Q: What are the two partners here?

A: The target is a DinB-like domain-containing protein from Micrococcaceae, and the binder is a nanobody. Both are numbered sequentially along the chain shown, not by an antibody scheme.

Target sequence: MAVSEGDPVKADLLWIADDFRNIVSSARSDELDLPSNGTRWTNRQLLFHMALGQNIALAGIPLLGLFSRLPPPAPRYWSKLLDSCARPYNWVNWAGSAAGGQVLKPERMRGMMDRTTRITVAWYDHADNKALGRGMTMPIRWDPYFLPWMSRRDILEWAPKHYRHHRAQLSLTTLPSLPPSKSPPN

Starting binder sequence: QVQLQESGGGLVQAGGSLRVSCAASGRTSSIYRMAWFRQAPGKEREFLAAMRDDGVTNYGDSVRGRFTISRDYAKNSVDLQLDGLRPEDTAVYYCAAVARFRLGGYRLIEVYWGQGTQVTVSS

Folding the sequences together gives this model.
Amino acid sequence: MAVSEGDPVKADLLWIADDFRNIVSSARSDELDLPSNGTRWTNRQLLFHMALGQNIALAGIPLLGLFSRLPPPAPRYWSKLLDSCARPYNWVNWAGSAAGGQVLKPERMRGMMDRTTRITVAWYDHADNKALGRGMTMPIRWDPYFLPWMSRRDILEWAPKHYRHHRAQLSLTTLPSLPPSKSPPN
Amino acid sequence: QVQLQESGGGLVQAGGSLRVSCAASGRTSSIYRMAWFRQAPGKEREFLAAMRDDGVTNYGDSVRGRFTISRDYAKNSVDLQLDGLRPEDTAVYYCAAVARFRLGGYRLIEVYWGQGTQVTVSS
């Protein structure tokens, strides 16, 4: 199944880029600095965090490739070490998204999302099942949607879960209704 | 750095009025915007109104001119006047503050939330 037509992973990545573009283009400037629903971020900062999640998925491709070539104790030890750092990670995650949302204008966030999507899809279109199957143990305390072990396919399937989770936290009055998602199931 | 306490909730009959208040404590000089949201059971939080430190206000569409945000300088609070209340206005009303936070010489913005105050509108 190397053919991309009807591929739910590719479809989700493309939908995210299109949805993000629509959200950014329709957002009212006076609402970007309002609180998002129940988070420590404004809508502007949350939009940046949503785009950042796609970059995390893209960065996961070379990282999972690298760690999958190591003897199994090494990535397990490394993921446990990272898990023990969940509190400083959570603070860095918040501060980084806060800073990024304040520095980067929403149109630049859209450009970042488009570029990240293009690179990820280009890689995905040429990946075989062996490449997609490479993975490692993950620091599961870093994200509620992380699995104890994740392949490159799993990290690409994580990206829309992370995106939809935060999309629901936006308090923008112009936010388009999200149709129910039936695909892709795990 | 910032703590928020809502008050003024309670039970009121349909058509009645209530005034909910949000008192801020801690580093209150860092606050530049206050907002009110509500959350009915089983629903997402809904934006109601916001006020900047320069007095500029924003209102959510659902309030339809029934709710008014104002500052009470004597109490150092930001209040929401709830008029023409209906049973569908029954919710927990939350105050949020948007504050400037310093990190390594940079000024970041953080959102703080109160614990909420219950407003119940009986028919």
């Amino acid at each position: 199944m190397a053919v991309s037509e009807g591929d739910p992973v590719k479809a989700d990545l493309l939908w995210i880029a299109d949805d993000f573009r629509n959200i950014v283009s329709s957002a009212r400037s006076d609402e970007l600095d309002l609180p998002s629903n129940g988070t420590r971020w404004t809508n502007r900062q949350l939009l940046f965090h949503m785009a950042l999640g796609q970059n995390i998925a893209l960065a996961g491709i070379p990282l999972l490739g690298l760690f999958s070539r190591l003897p199994p104790p090494a990535p397990r030890y490394w993921s446990k070490l990272l898990d023990s750092c969940a509190r400083p990670y959570n603070w860095v995650n918040w501060a980084g998204s806060a800073a990024g949302g304040q520095v980067l204008k929403p149109e630049r966030m859209r450009g970042m999302m488009d570029r990240t999507t293009r690179i990820t899809v280009a890689w995905y279109d040429h990946a075989d099942n062996k490449a997609l199957g490479r993975g490692m143990t993950m620091p599961i305390r870093w994200d509620p949607y992380f699995l104890p072990w994740m392949s490159r396919r799993d990290i690409l399937e994580w990206a829309p879960k992370h995106y939809r989770h935060h999309r629901a936290q936006l308090s923008l009055t112009t936010l388009p209704s999200l149709p129910p998602s039936k695909s892709p199931p795990n | 750095q910032v703590q928020l306490q809502e008050s003024g909730g309670g039970l009121v009959q349909a058509g009645g009025s209530l005034r909910v208040s949000c008192a801020a404590s801690g580093r209150t000089s860092s606050i530049y915007r206050m907002a009110w949201f509500r959350q009915a059971p089983g629903k997402e939080r809904e934006f109601l109104a916001a006020m900047r430190d320069d007095g500029v206000t924003n209102y959510g569409d659902s309030v339809r001119g029934r709710f008014t945000i104002s500052r009470d300088y004597a109490k150092n609070s930001v209040d929401l006047q709830l008029d023409g209340l209906r049973p569908e206005d029954t919710a927990v009303y939350y105050c949020a503050a948007v504050a400037r936070f310093r990190l390594g010489g940079y000024r970041l913005i953080e959102v703080y939330w109160g614990q909420g105050t219950q407003v119940t509108v009986s028919s």

Q: Where does the starting binder sit?

A: On a target loop running from Asp33 to Thr42, and on neighbouring helices that offer Trp91, Trp94, Ala99, Gln45 and Gln102. The binder's third CDR does most of the work: Phe101, Leu103 and Leu108 cover the helices, while Glu110 pairs with the target's Arg40. Structures and the direction of every binding change are computer predictions, and no measurement has confirmed them.

Q: Start with A35F, in CDR1. The binder's Ala35 rests on the target's Pro35. Is this variant predicted to retain, exceed or fall short of the template's binding?

A: It is predicted to fall short. The modelled binder moves to a different pose, where Phe35 meets the target's Pro148 and Trp149. The larger ring may not fit the original arrangement.

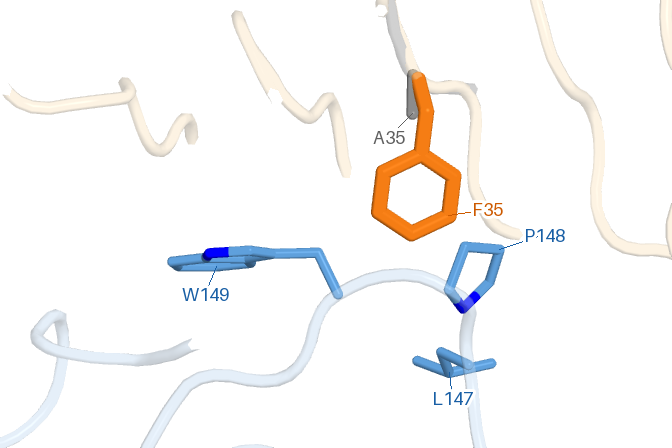
Close-up of A35F, with the old binder laid onto the new pose: old side chain gray, new one orange, and target residues Leu147, Pro148 and Trp149 blue. Only one of the repeated predictions is pictured each time, with dashes for its possible hydrogen bonds; the description keeps to bonds found in a majority of the models.

Q: The template stays as it was, then. Leu108, in CDR3, lies against the target's Ala99. How would binding shift with L108H?

A: It would probably weaken greatly. The model finds no reliable placement, so there are no new contacts to read. A likely reason is that histidine is more polar than leucine, which suits a greasy patch poorly.

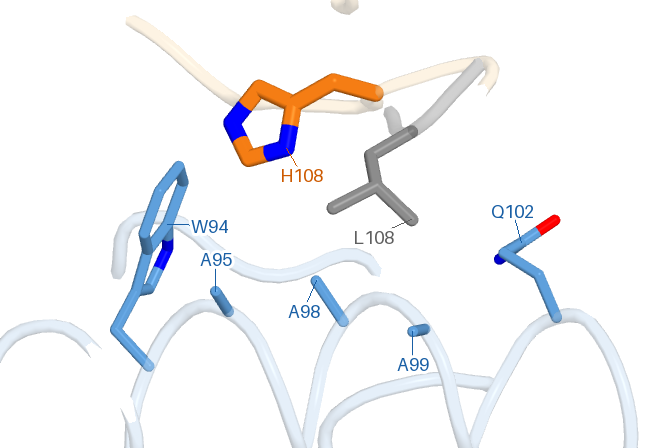
Close-up of L108H beside the target's Trp94, Ala95, Ala98, Ala99 and Gln102.

Q: With the template unchanged, take L103P. Leu103, also in CDR3, covers the target's Trp91. Is affinity expected to increase?

A: No; a large decrease is predicted, again without a dependable pose. Proline is smaller and more rigid than leucine, so it may both fill this spot less well and disturb the loop.

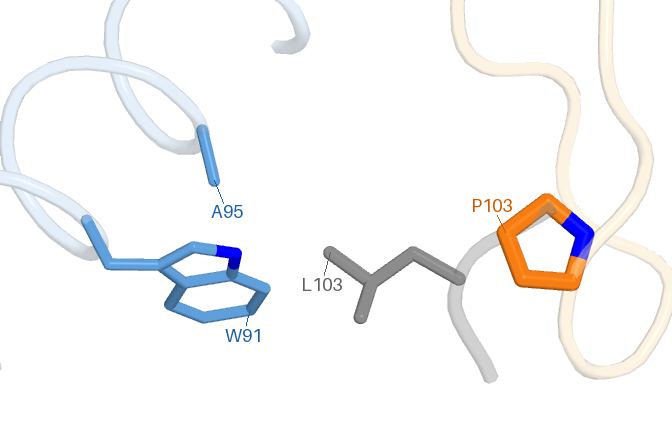
Close-up of L103P beside the target's Trp91 and Ala95.

Q: Same template, now I109Q. Ile109 bonds through its backbone to the target's Gln45 and Gln102, and its side chain touches Gln102. Is the variant's predicted binding weaker than the template's, or stronger?

A: Probably neither; it is predicted to be roughly equal, so the replacement is not carried forward. The backbone bond to Gln45 remains, but the one to Gln102 goes, as does Arg107's backbone bond to Gln102. The contacts alone don't explain why so little changes.

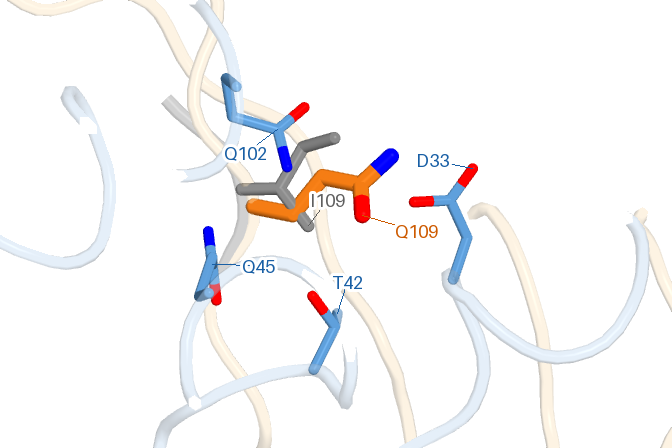
Close-up of I109Q beside the target's Asp33, Thr42, Gln45 and Gln102.

Q: Arg107 itself reaches the target's Gln102 through its backbone. Is R107Q predicted to weaken binding?

A: Yes, by a wide margin, according to the prediction, and the pose becomes unreliable. The template's contacts don't explain this, since the arginine side chain has no listed target contact.

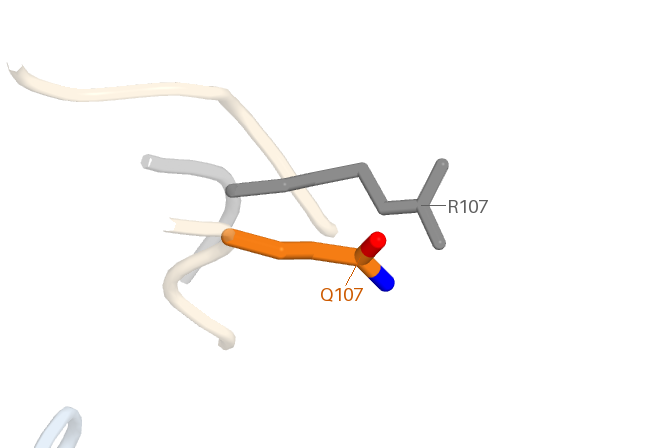
Close-up of R107Q, with no target residue near enough to be drawn.

Q: Still on the starting template, consider three replacements together: A50K, V98N and L108A. Ala50, in CDR2, makes only marginal contact with the target's Leu34; Val98 sits on Pro35 and Leu108 on Ala99. Is the variant predicted to hold its own?

A: It is predicted to fall far short, with no trustworthy interface. The set adds a charge and removes greasy surface in two places, which may be the trouble, but the result cannot be assigned to any one replacement.

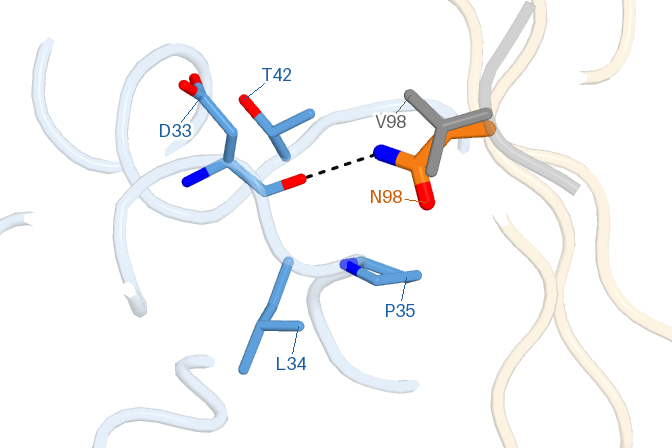
Close-up of V98N, from the variant with A50K, V98N and L108A, beside the target's Asp33, Leu34, Pro35 and Thr42.

Q: The template holds. How would binding shift with L103R, at the position that covers the target's Trp91?

A: It would likely weaken greatly, and no stable placement emerges. Arginine is long and charged where proline was short and uncharged, yet both are predicted to fail badly. What they share is the loss of leucine's flexible, greasy side chain.

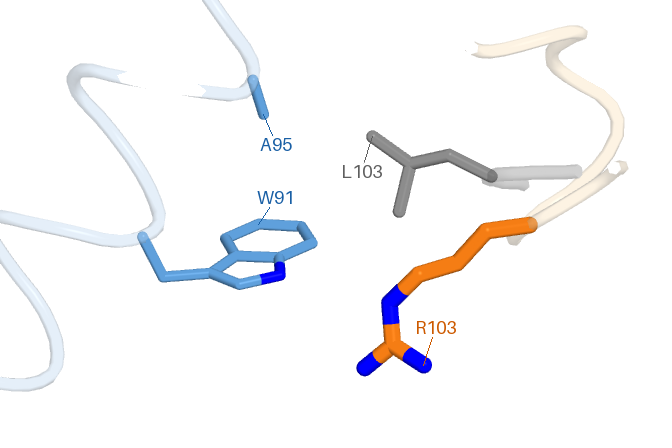
Close-up of L103R beside the target's Trp91 and Ala95.

Q: Now CDR2. Asn58 hydrogen-bonds to the target's Asp30. Is N58L expected to raise affinity?

A: Yes, a plain increase is predicted, and N58L joins the template. Leu58 gives up the hydrogen bond and lies against Asp30 and Leu34 instead. Arg45 of the binder also gains a backbone bond to the target's Asn37. Greasy contact with Leu34 may outweigh the lost polar one.

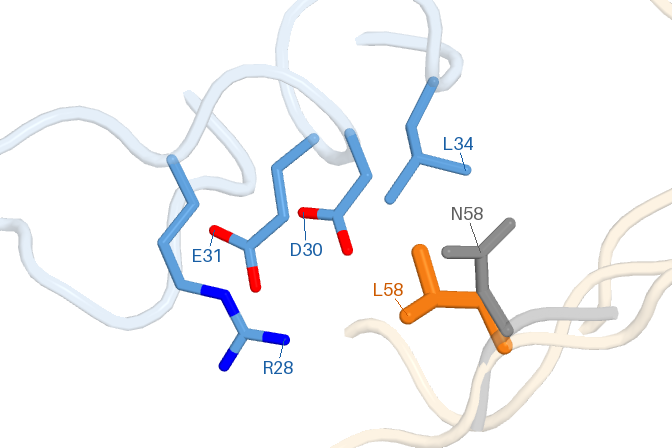
Close-up of N58L beside the target's Arg28, Asp30, Glu31 and Leu34.

Q: With Leu58 in the template, try A35F once more. Ala35 still touches the target's Pro35. Is the predicted binding weaker or stronger?

A: Much weaker, most likely. This time no confident arrangement is found, so the cause can't be read from contacts; the ring's bulk is again a plausible suspect.

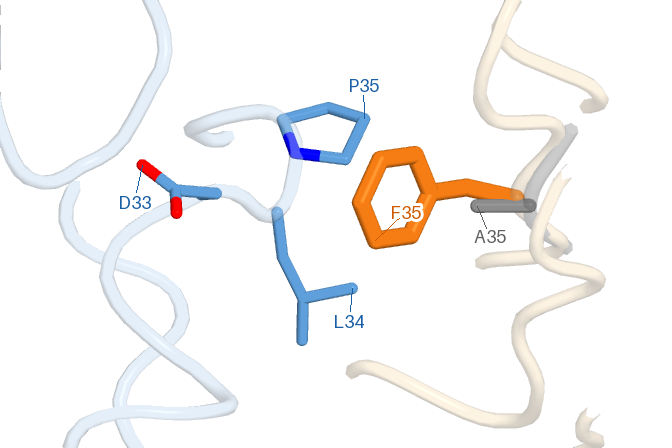
Close-up of A35F, with the variant laid onto the earlier design's pose, beside the target's Asp33, Leu34 and Pro35.

Q: The template keeps Ala35. Leu108 now touches both Trp94 and Ala99 on the target. Is L108V predicted to weaken binding?

A: Yes, severely, by prediction. Val108 keeps Trp94 but loses Ala99, and Ile109 loses its backbone bond to Gln102. Valine is greasy but shorter, so size seems to matter here as well as polarity.

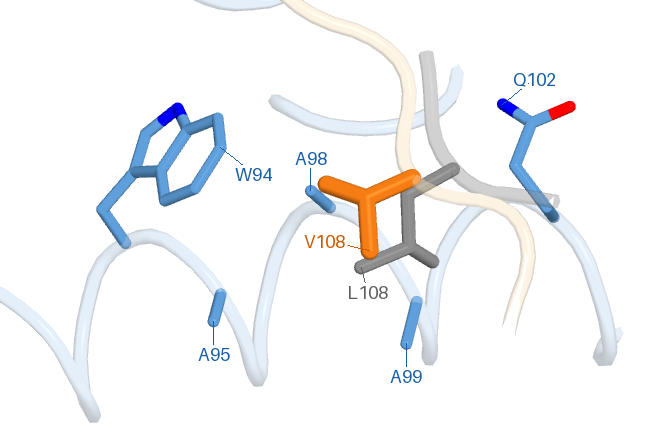
Close-up of L108V beside the target's Trp94, Ala95, Ala98, Ala99 and Gln102.

Q: Next, three together on the unchanged template: R33H, L58R and E110R. Arg33 lies on the target's Leu34, Leu58 on Asp30 and Leu34, and Glu110 on Trp94 and Arg40, with a salt bridge to Arg40. Is this variant predicted to match the template?

A: No, it is predicted to fall far short, with no reliable pose. E110R would place positive charge near the target's Arg40, a likely source of repulsion, but the three effects can't be separated.

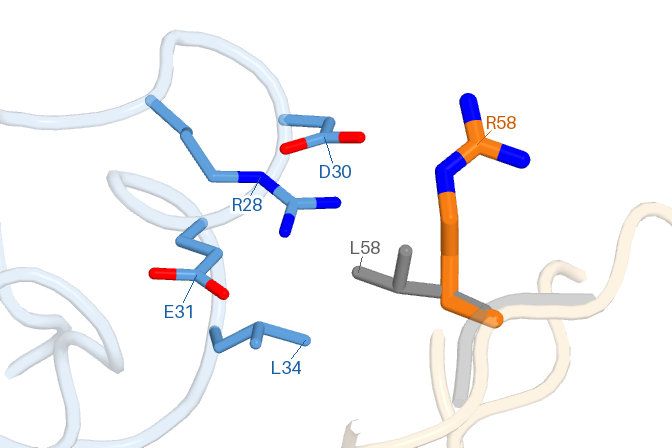
Close-up of L58R, from the variant with R33H, L58R and E110R, laid onto the earlier design's pose beside the target's Arg28, Asp30, Glu31 and Leu34.

Q: Tyr106, in CDR3, has no steady contact with the target. How would binding shift with Y106F?

A: It would probably strengthen, and the replacement enters the template. Phe106 now meets Ala99 and Val103, while Leu108 also reaches Ala95 and Ala98. Losing the polar hydroxyl probably suits this greasy helix surface.

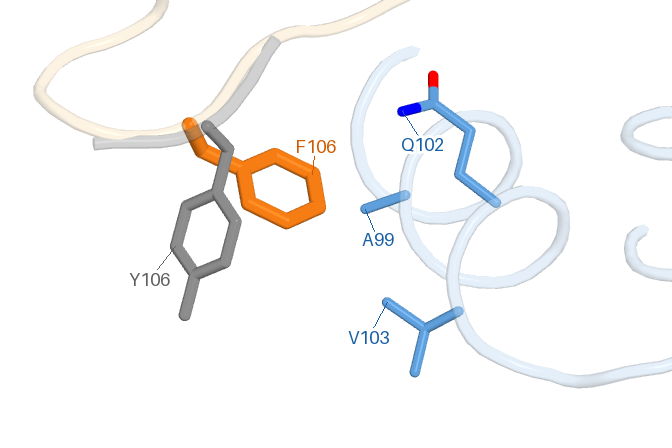
Close-up of Y106F beside the target's Ala99, Gln102 and Val103.

Q: The template now carries Leu58 and Phe106. Ala35 still sits on the target's Pro35. Is A35F expected to increase affinity in this setting?

A: No; a decrease is predicted, and Ala35 stays. Phe35 does touch both Leu34 and Pro35, and Trp113 gains a hydrogen bond to the backbone of Ser36. But Leu58 loses Asp30 and Leu34, and Phe37 loses Ser171. Crowding by the larger ring may offset its own contacts.

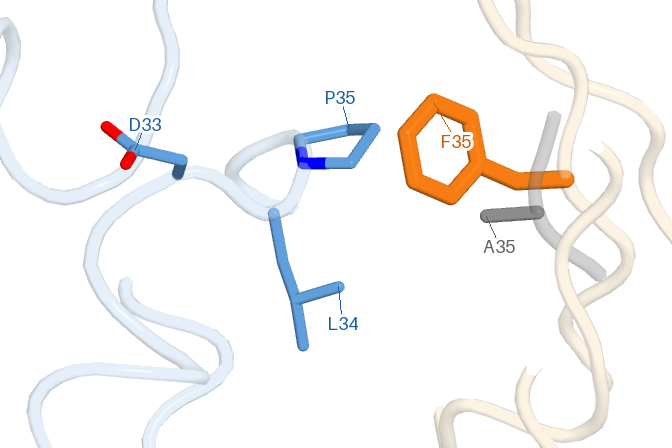
Close-up of A35F beside the target's Asp33, Leu34 and Pro35.

Q: Leu108 now spans Trp94, Ala95, Ala98 and Ala99. With L108A on its own, is the predicted binding weaker or stronger?

A: Much weaker, most likely. Ala108 keeps only Ala98, and the backbone bonds from Arg107 and Ile109 to Gln102 disappear. Small gains elsewhere, such as Leu103 touching Ala95, don't appear to compensate. Alanine is probably too small to cover the patch.

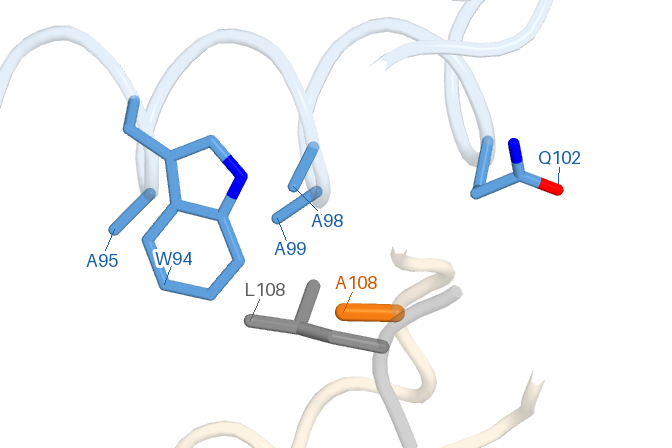
Close-up of L108A beside the target's Trp94, Ala95, Ala98, Ala99 and Gln102.

Q: On the same template, combine Y32E, A35F and I109L. Tyr32, in CDR1, has no steady target contact; Ala35 touches Pro35; Ile109 touches Gln102 and has backbone bonds to Gln45 and Gln102. Is the combination predicted to weaken binding?

A: No, it is predicted to strengthen it, and all three enter the template. Phe35 covers Leu34 and Pro35, Leu109 keeps both backbone bonds, and Phe101 gains Trp91. Glu32 still has no steady contact, and Leu58 loses Asp30 and Leu34. A35F alone was predicted to be worse on this background, so its partners seem to matter, but which one helps is unresolved.

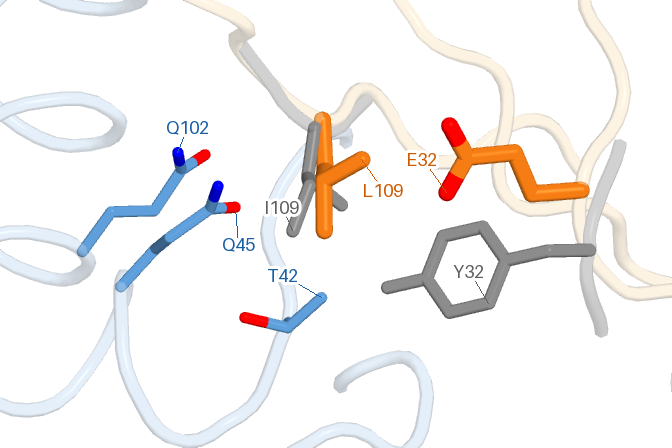
Close-up of I109L and Y32E, from the variant that also has A35F, beside the target's Thr42, Gln45 and Gln102.

Q: Leu109 is now in the template, with backbone bonds to Gln45 and Gln102. Is L109V predicted to retain, exceed or fall short of its binding?

A: It is predicted to fall short, so Leu109 stays. Both backbone bonds survive, but the neighbouring Leu108 trades Trp94 for Gln102. Valine's shorter side chain may support the loop less well.

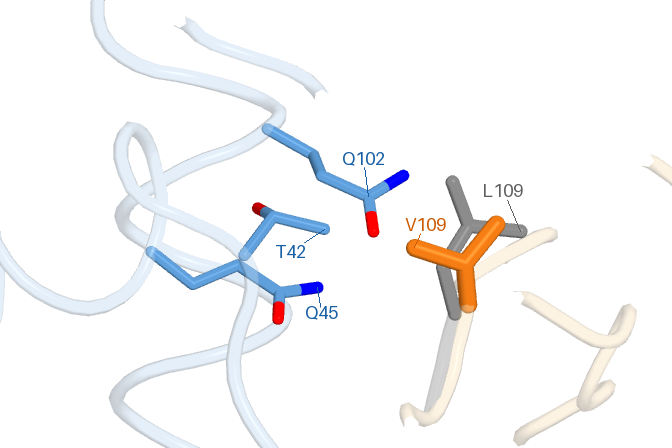
Close-up of L109V beside the target's Thr42, Gln45 and Gln102.

Q: One more set: L108F, L109S and V111F. Leu108 covers Trp94 and the three alanines, Leu109 has its two backbone bonds, and Val111 touches Pro35, Arg40, Trp41 and Thr42 while pairing backbone to backbone with Arg40. How would binding shift?

A: It would likely weaken greatly, with no dependable pose. Two side chains grow and one becomes small and polar, which may upset a close fit, but no single replacement can be blamed.

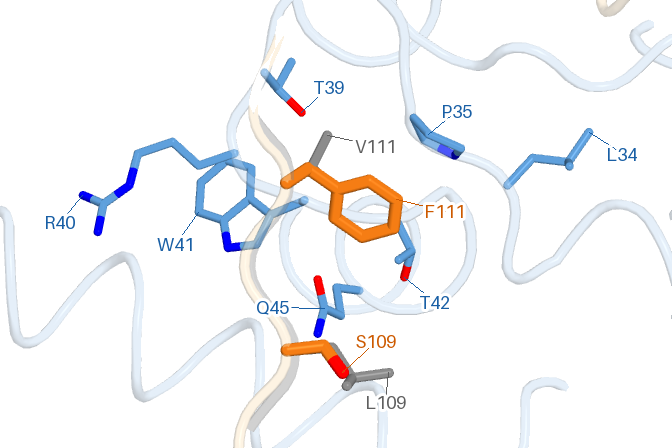
Close-up of V111F and L109S, from the variant that also has L108F, laid onto the earlier design's pose beside the target's Leu34, Pro35, Thr39, Arg40, Trp41, Thr42 and Gln45.

Q: Which design stands as the overall best?

A: The template carrying Y32E, A35F, N58L, Y106F and I109L, predicted to bind far better than the start.

Best binder sequence: QVQLQESGGGLVQAGGSLRVSCAASGRTSSIERMFWFRQAPGKEREFLAAMRDDGVTLYGDSVRGRFTISRDYAKNSVDLQLDGLRPEDTAVYYCAAVARFRLGGFRLLEVYWGQGTQVTVSS

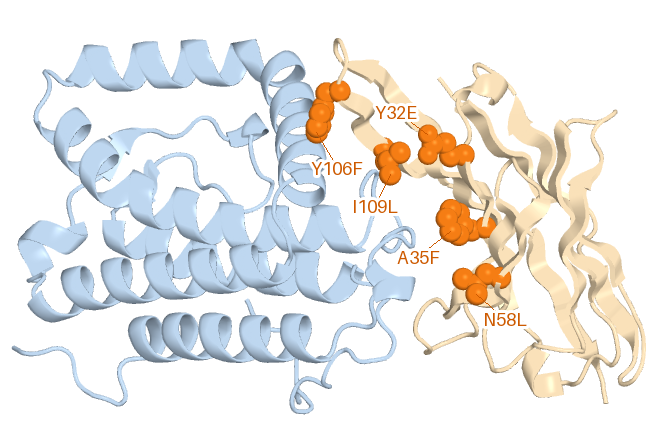
The whole final complex, with the target pale blue, the binder pale orange, and side chains that differ from the start shown as orange spheres.

Q: So what does this target want from a binder?

A: The predictions favor a greasy CDR3 surface against the helices. Position 108 carries much of it and wants leucine: histidine, valine and alanine are each predicted to do far worse alone. Position 103 also wants leucine over Trp91, not proline or arginine. Phenylalanine suits 106, beside Ala99 and Val103.

At 109, the backbone bonds matter alongside the side chain. Glutamine is predicted to roughly equal isoleucine, and leucine to beat valine in the final setting, though leucine's gain over isoleucine was never isolated. Arg107 is best kept, for reasons the contacts leave open.

Against the target's loop, keep Glu110 opposite Arg40 and Val111 beside Pro35 and Trp41; changes there were predicted to fail, but only within groups. Leucine at 58 was predicted to help when introduced, although its contacts later vanish. Phenylalanine at 35 is favored only alongside Y32E and I109L, so it is best treated as dependent on its setting.

Above all, avoid putting polar, charged or undersized side chains where leucine covers the helices.